The surface covered by this antibody Fv was mostly helical, with hydrophobic side chains lying beside basic ones and loops at the rim. It belonged to a bacterial UPF0033 domain-containing protein, and the sequence may represent just one domain. All structures and changes in binding were predicted by computation, and none was confirmed by measurement.

Target: MKNEVKIDRVLDLRGWSCPWCIVKTRSWLSRMKPGQILELFGTDPEALKNLPSILKNGNDRIIEVKKYPDYHRLLIRRG

Starting Fv: VH: QVQLQESGPGLVKPSETLSLTCTVSGYSISSIEISNWIRQPFGKGLEWMGYIYTSGKTSFNPSLKNRVTISRDTSKNQFSLKLSSVTAADTAVYYCARIDFGTDRDYWGQGTTVTVSS VL: DIQMTQSPSSLSASVGDRVTITCRASQDIDGLLNWYQQKPGKAPKLLIYYADKLQSGVPSRFSGSGSGTDYTFTISSLQPEDIATYFCQQFNPGIFTFGGGTKLEIK

This is the structural model for those sequences.
């Protein structure tokens, strides 16, 4: 509903394959302050499949997922 | 408890293929992780040889080029290294290791010595 | 290839000293850098990940910093048990590269 909230960092991983798409996402989140929003772009469907379970045991939360014909966009809140 | 254990011949003749297996317990190599081979010549630094990722995708050190193969057998929870056309320069301690996402799960085997001798 | 230049290659220091080790990457590695400690006859042990994150159970005298191409590892007050060889290791996409190592001795 309120997806217009401030984006703090943008990470564009389109063209990147896993495992590196996941590694970079976690590294960037680790440097962000609690409550900040990461906007993530990617093309590897494995990232969509696996990021929820990789983040599940921490405080970081995927708050939006949008799929487009040739890429995906996620918003992740740093916990 | 997570354990990685290297196994294979300790002596290999020049020009032959070095073959090692890493047996993993405490986690499944089918889970999301990166399985690595690293070596260290005596008194020298660490050299990453390559990895196999959960998807079966591999990556190798360019300096070892077409000599390295890494494979896995998920039914035995093992992954393996082959290094072809060995020379005395390949004498080293060989480690298998999990080095992956959020390195709070970095696990190494004890290492196994392989000597290449004519 | 990404090359890692680690310096110094060896270092002698007294108990209580501040010890600094550096790694320079041949290109920007975006903070994807680990620091390992290796004691004789043992596998490396992870101390620092993502350039500055302390691994669980590692004493707080160990720290890391840096960004881009230049990274620093620090022991704030050297202890006798810190005798080891220290390695940096980058893991920016597709290839892992270790620095040449720093052999740390207590004088």
């Amino acid at each position: 509903m309120k997806n217009e909230v401030k984006i703090d960092r943008v990470l564009d991983l389109r063209g990147w394959s896993c495992p590196w798409c996941i590694v970079k996402t976690r590294s960037w989140l680790s440097r962000m302050k609690p409550g900040q929003i990461l906007e993530l772009f990617g093309t590897d469907p494995e990232a969509l499949k696996n990021l929820p379970s990789i983040l599940k045991n921490g405080n970081d939360r995927i708050i939006e997922v949008k799929k487009y014909p040739d890429y995906h966009r996620l918003l992740i809140r740093r916990g | 408890q997570v354990q990685l254990q290297e196994s294979g011949p300790g002596l290999v003749k020049p020009s032959e293929t070095l073959s090692l297996t890493c047996t993993v317990s405490g986690y499944s190599i089918s889970s999301i992780e990166i399985s690595n081979w690293i070596r260290q010549p005596f008194g020298k630094g660490l050299e990453w040889m390559g990895y196999i990722y959960t998807s079966g995708k591999t990556s190798f050190n360019p300096s070892l080029k077409n000599r390295v193969t890494i494979s896995r057998d998920t039914s035995k929870n093992q992954f393996s290294l082959k290094l072809s056309s060995v020379t005395a320069a390949d004498t080293a301690v060989y480690y298998c290791a999990r080095i992956d996402f959020g390195t709070d799960r970095d696990y190494w085997g004890q290492g196994t010595t392989v000597t290449v001798s004519s | 290839d990404i090359q890692m230049t680690q310096s110094p290659s060896s270092l002698s220091a007294s108990v209580g000293d501040r010890v600094t080790i550096t790694c320079r990457a041949s290109q920007d590695i975006d903070g994807l850098l680990n620091w390992y400690q290796q004691k004789p006859g043992k596998a490396p042990k992870l101390l620092i990940y993502y350039a500055d994150k302390l691994q669980s159970g590692v004493p707080s005298r160990f720290s890391g910093s840096g960004s881009g191409t230049d990274y620093t590892f620090t022991i704030s007050s050297l202890q006798p048990e810190d005798i080891a060889t220290y390695f940096c290791q980058q893991f920016n996409p597709g290839i892992f590269t270790f620095g040449g190592g720093t052999k740390l001795e207590i004088k």

Heavy- and light-chain residues carry the prefixes H: and L:, target residues have no prefix, and numbering is sequential along each chain. Initially, H:Tyr51, L:Phe91, L:Pro93 and L:Phe96 surrounded Trp20, while H:Phe101 lay against Pro19, Ile22 and Val23. L:Asp30 formed salt bridges with Lys24 and Arg31. Each candidate was built from and compared with the reference, the best design so far, beginning with this Fv.

The first candidate, H:Ile32His + L:Lys53Gln, was predicted to reduce binding. In CDR-H1, histidine kept the contacts with Asn50 and Ile54 and added a hydrogen bond to Ser53. In CDR-L2, glutamine still touched Ser30 but lost the lysine's hydrogen bond to its backbone. The new bond apparently did not repay the losses, and the reference stood.

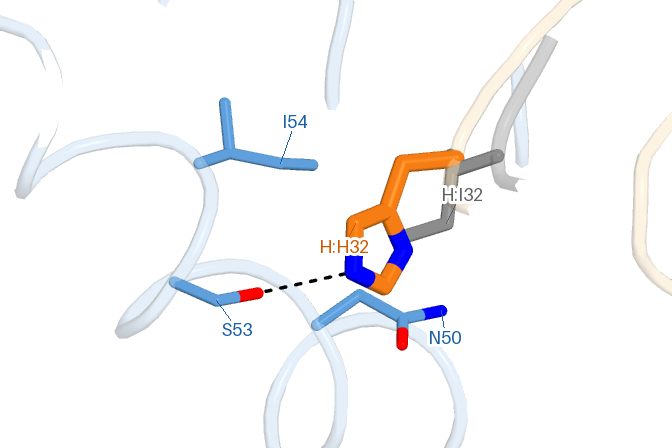
H:Ile32His is shown near Asn50, Ser53 and Ile54, with the old side chain gray, the new one orange and target residues blue. In every panel, a dashed line is a polar contact in that particular model; the description keeps to bonds found in a majority of the models.

The H:Ile32Lys + H:Tyr53Phe mutant was expected to bind less avidly than the reference. Lysine retained Ile54 but not Asn50. In CDR-H2, removing the tyrosine hydroxyl eliminated a hydrogen bond to Glu46, and the ring now met only Pro19, having also left Cys18. Either mutation could have been responsible, and neither was kept.

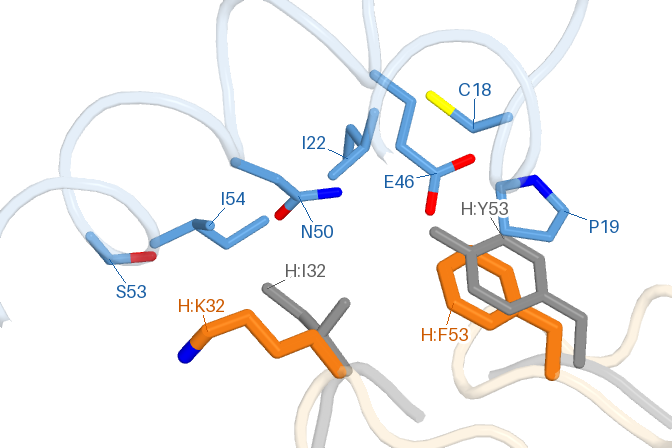
H:Tyr53Phe and H:Ile32Lys are shown with Cys18, Pro19, Glu46, Asn50 and Ile54.

With H:Lys57Tyr + L:Pro93Trp, predicted affinity fell. The CDR-H2 lysine had hydrogen-bonded to Ser17 and the Cys18 backbone, whereas tyrosine rested against Pro19. In CDR-L3, proline had fitted against Trp16 and Trp20, but tryptophan found no lasting partner. Its bulk may have suited that space poorly, and the pair was dropped.

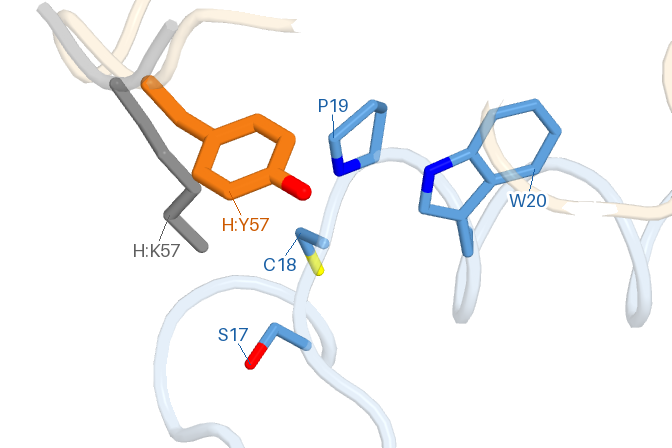
H:Lys57Tyr is shown beside Ser17, Cys18, Pro19 and Trp20.

For H:Phe101Met + L:Tyr50Arg, the prediction was a large reduction in binding. Methionine in CDR-H3 only grazed Val23. The CDR-L2 tyrosine had spread across Arg26, Ser27 and Ser30, but arginine scarcely reached Ser30, and L:Lys53 lost its hold there too. A positive charge plausibly suited this basic helix badly. Although H:Asp100 gained a salt bridge to Arg26, the candidate was discarded.

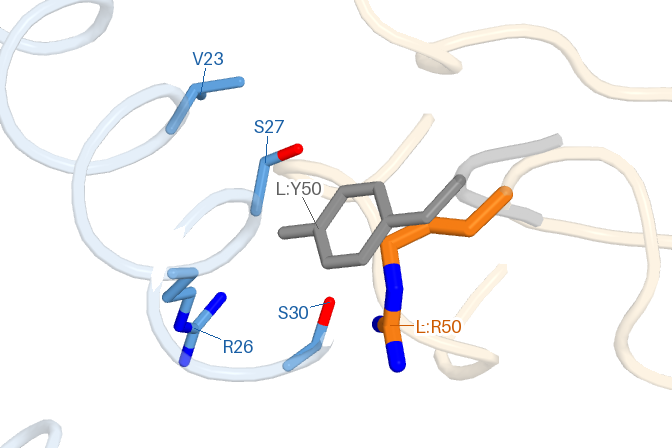
L:Tyr50Arg is shown with Val23, Arg26, Ser27 and Ser30.

The H:Tyr53Asn + H:Lys57Thr mutant was modelled as binding less avidly than the reference. Asparagine merely brushed Cys18, giving up Pro19 and Glu46, and threonine made no persistent contact. These short side chains seemed to leave the edge of the site uncovered with nothing gained in return. The reference was unchanged.

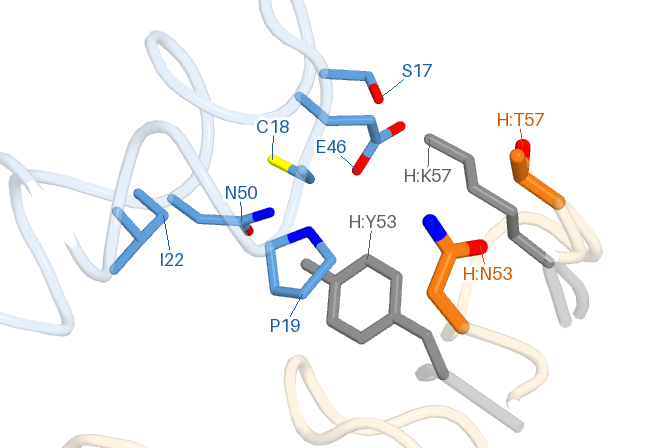
H:Tyr53Asn and H:Lys57Thr are shown near Ser17, Cys18, Pro19 and Glu46.

When the binder carried H:Tyr53Gln + H:Lys57Asn, its predicted affinity held roughly steady. The original contacts at both positions disappeared, but glutamine hydrogen-bonded to Trp20, while H:Tyr51 lost its own bond there. H:Ile32 gained Pro19, and H:Ile34 and H:Phe101 gained Trp20. This repacking may have compensated, suggesting that the original pair was replaceable. With no clear gain, the reference stayed.

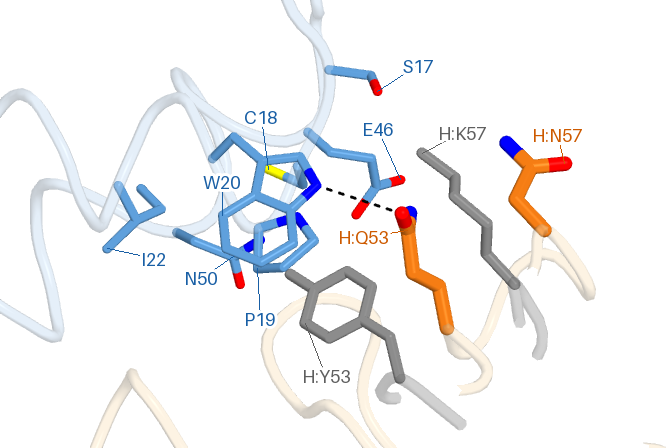
H:Tyr53Gln and H:Lys57Asn are shown with Ser17, Cys18, Pro19, Trp20 and Glu46.

The next candidate, H:Tyr51Asn + L:Asp30Ser, was predicted to reduce binding greatly. The CDR-H2 tyrosine had offered Trp20 both a ring and a hydrogen bond. The CDR-L1 aspartate had hydrogen-bonded to Trp28 besides pairing with Lys24 and Arg31. The mutant could not be placed reliably on the target, so its contacts were unknown, and it was set aside.

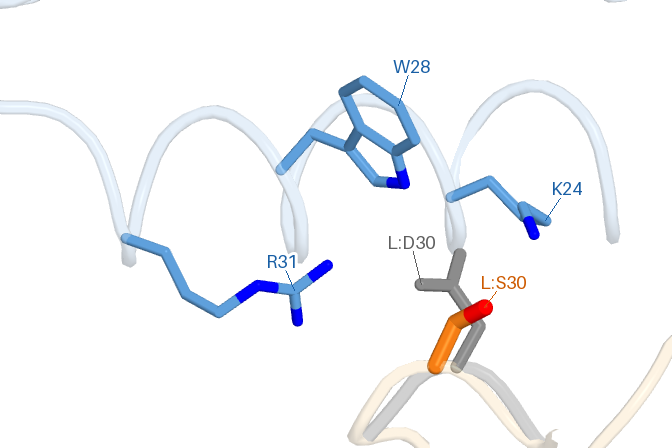
L:Asp30Ser is shown near Lys24, Trp28 and Arg31, with the mutant laid onto the reference pose.

The H:Tyr51His + L:Asp30Ser mutant was expected to bind far less avidly than the reference. Histidine preserved an aromatic ring, yet the binding geometry was again uncertain, and the candidate was dropped. Loss of the aspartate's charge was a plausible shared cause, but both candidates also lacked the tyrosine, so the effects could not be separated.

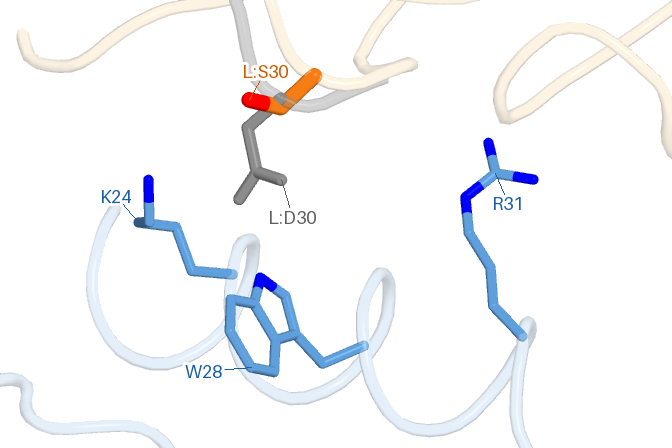
L:Asp30Ser is shown with Lys24, Trp28 and Arg31.

With H:Phe101Gln + L:Lys53Thr, computed affinity declined. Polar glutamine, probably a poor partner for the hydrophobic patch, only skimmed Val23 and Arg26. Threonine lost contact with Ser30, making this another replacement of L:Lys53 that forfeited the backbone hydrogen bond, perhaps for lack of reach. Neither mutation was retained.

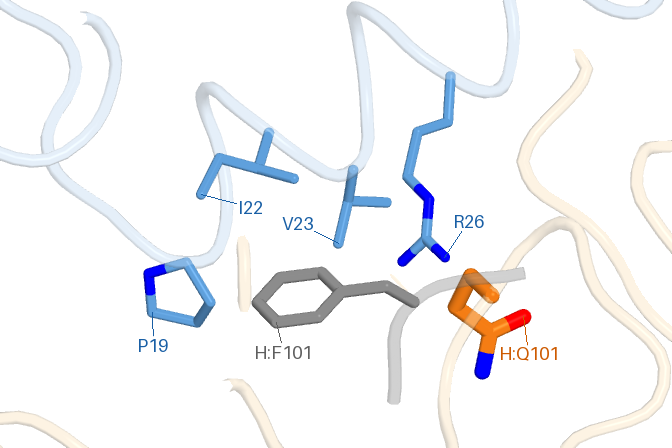
H:Phe101Gln is shown beside Pro19, Ile22, Val23 and Arg26.

For L:Gly31Ala + L:Phe96Trp, the prediction was essentially unchanged binding. In CDR-L1, alanine's methyl group met Arg31, which glycine had hardly reached. In CDR-L3, tryptophan made poorer contact with Trp20 than phenylalanine had, and L:Phe91 lost Trp20 as well. A gain and a loss may have cancelled, and the reference remained.

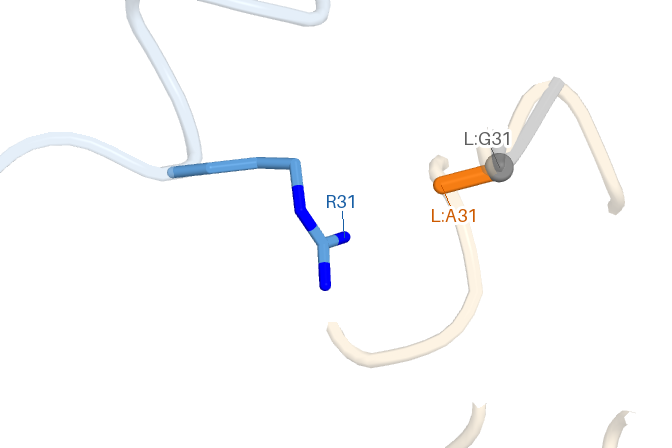
L:Gly31Ala is shown next to Arg31.

The H:Phe101Trp + L:Leu32Tyr mutant was predicted to bind much less avidly than the reference. Tryptophan retained only Val23, and the CDR-L1 tyrosine exchanged leucine's Val23 contact for packing and a hydrogen bond with Ser27. L:Asp30 lost its bridge to Lys24, L:Tyr50 left Arg26 and Ser30, and L:Lys53 came near the like charge of Arg31. The larger rings may have displaced their neighbours, and both were discarded.

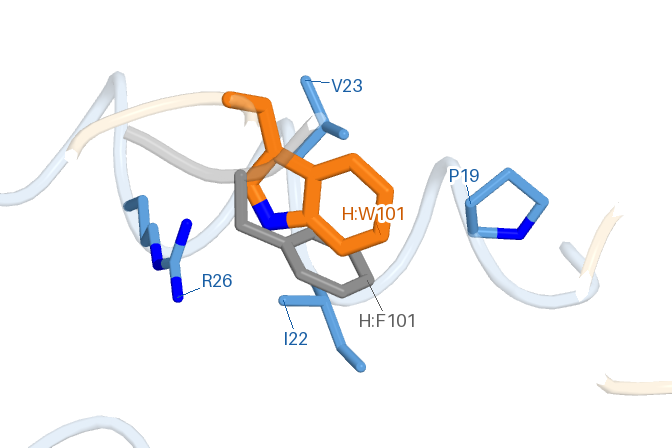
H:Phe101Trp is shown with Pro19, Ile22, Val23 and Arg26.

When the binder carried L:Asp30Leu + L:Phe91Met, its modelled affinity fell sharply. Leucine could form neither salt bridges nor the Trp28 hydrogen bond and only brushed Lys24. Methionine in CDR-L3 kept Trp20 but lost Val23. A new bridge from H:Lys57 to Asp44 did not rescue the candidate, which was dropped. The result again suggested that this basic patch favored an acid.

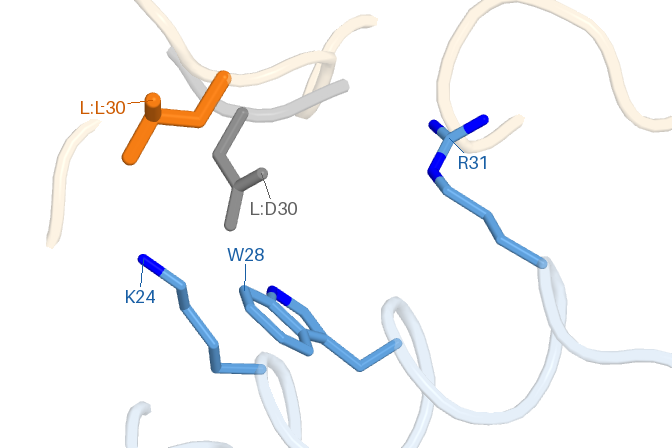
L:Asp30Leu is shown near Lys24, Trp28 and Arg31.

The candidate H:Ile32Phe + H:Gly102Tyr was predicted to leave binding about the same. Phenylalanine kept Ile54 and traded Asn50 for Cys18, Pro19 and Ile22, while the CDR-H3 tyrosine reached Ser53 and Ile54. However, H:Ile34 lost Pro19 and H:Phe101 lost Ile22, so the new rings may partly have taken over surface already covered. The reference stood.

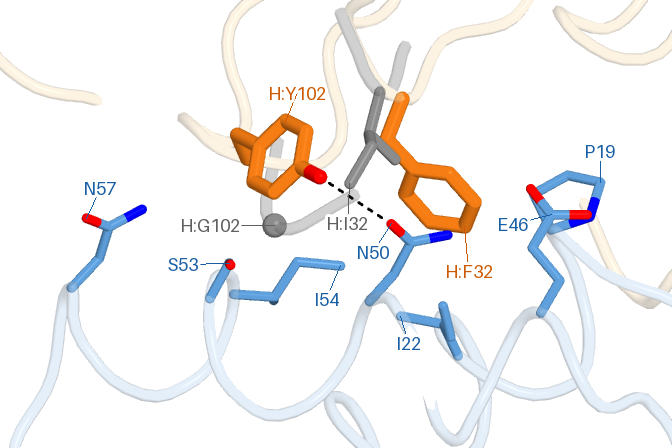
H:Ile32Phe and H:Gly102Tyr are shown with Pro19, Ile22, Asn50, Ser53 and Ile54.

The H:Phe101Leu + H:Asp104Glu mutant was expected to bind more avidly than the reference. Leucine kept only Val23 of the hydrophobic patch, but its backbone hydrogen-bonded to Arg26. Glutamate lay against Arg26 and formed a salt bridge, where aspartate had made no stable contact. H:Lys57 also paired with Asp44, and H:Arg105 no longer sat near Arg26, though both changes had occurred in poorer candidates. Better engagement of Arg26 by CDR-H3 was the likelier explanation. Both mutations entered the new reference.

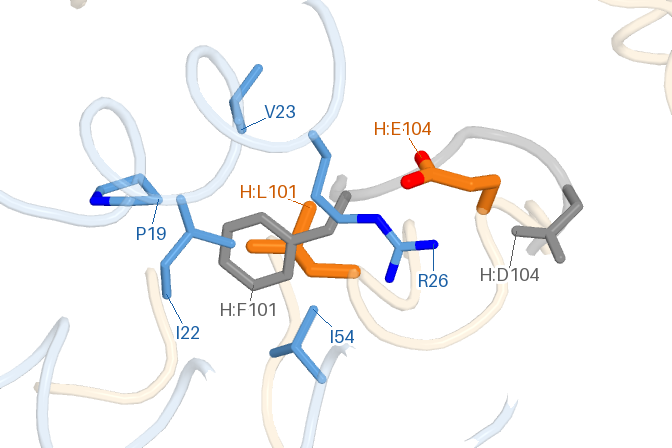
H:Phe101Leu and H:Asp104Glu are shown with Pro19, Ile22, Val23 and Arg26.

With H:Glu104Asp + L:Gly31His added to that reference, predicted affinity rose. The restored aspartate lost glutamate's packing but kept the Arg26 salt bridge, so the longer acid was evidently unnecessary for it in this setting. Histidine both lay against Arg31 and hydrogen-bonded to it, whereas glycine had only skirted Ser27 and Arg31. This probably outweighed the loss of a backbone hydrogen bond between L:Asp30 and Arg31, although histidine was not tested alone. Both mutations were kept.

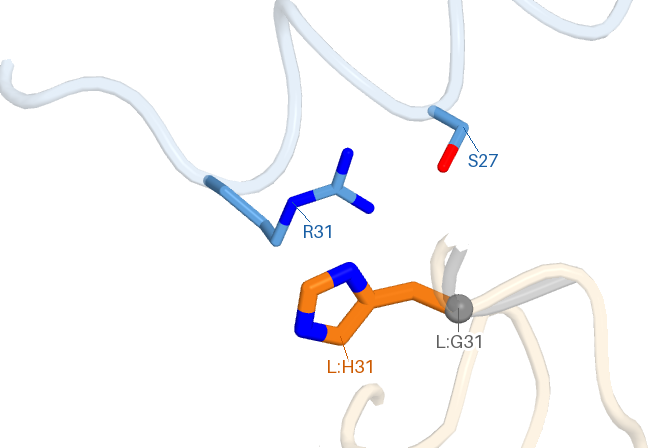
L:Gly31His is shown beside Ser27 and Arg31.

This candidate was the best overall, with a confidently modelled interface and predicted binding far better than at the start. Because H:Asp104 had been restored, it differed from the starting Fv only by H:Phe101Leu + L:Gly31His.

Final Fv: VH: QVQLQESGPGLVKPSETLSLTCTVSGYSISSIEISNWIRQPFGKGLEWMGYIYTSGKTSFNPSLKNRVTISRDTSKNQFSLKLSSVTAADTAVYYCARIDLGTDRDYWGQGTTVTVSS VL: DIQMTQSPSSLSASVGDRVTITCRASQDIDHLLNWYQQKPGKAPKLLIYYADKLQSGVPSRFSGSGSGTDYTFTISSLQPEDIATYFCQQFNPGIFTFGGGTKLEIK

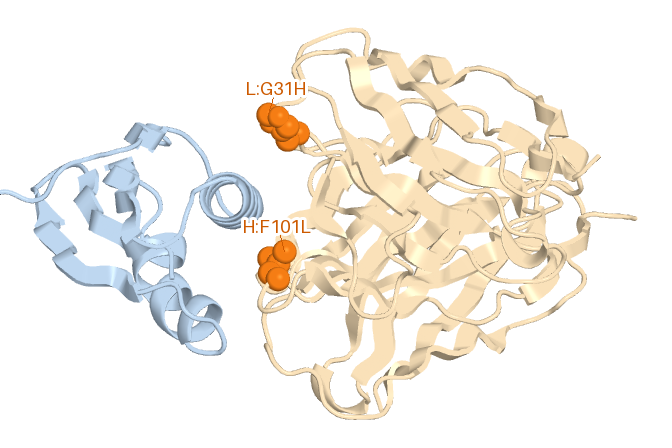
The final complex is shown with the target pale blue, the binder pale orange and side chains that differ from the start as orange spheres.

Taken together, the predictions favored a hydrophobic centre bordered by partners for the target's basic residues. Trp20 was enclosed by H:Tyr51, L:Phe91, L:Phe96 and H:Ile34. Arg26 was best served by an acid at H:104 and backbone hydrogen bonds from H:Leu101 and H:Gly102, with L:Tyr50 alongside. L:Asp30 supplied a charge for Lys24 and a hydrogen bond for Trp28, L:His31 offered Arg31 a polar ring, and L:Lys53 reached the Ser30 backbone. H:Ile32 and the H:Tyr53 and H:Lys57 pair tolerated some replacements but not others.

The predictions argued against removing the charge at L:30, replacing H:Tyr51, placing arginine at L:50, shortening L:Lys53, or putting methionine, glutamine or tryptophan at H:101. Extra bulk at L:32, L:93 or L:96 brought no predicted benefit. Since mutations were always made in pairs, these preferences remained inferences, with the best computed results coming from designs that kept Trp20 enclosed and paired Arg26 and Arg31 with suitable polar groups.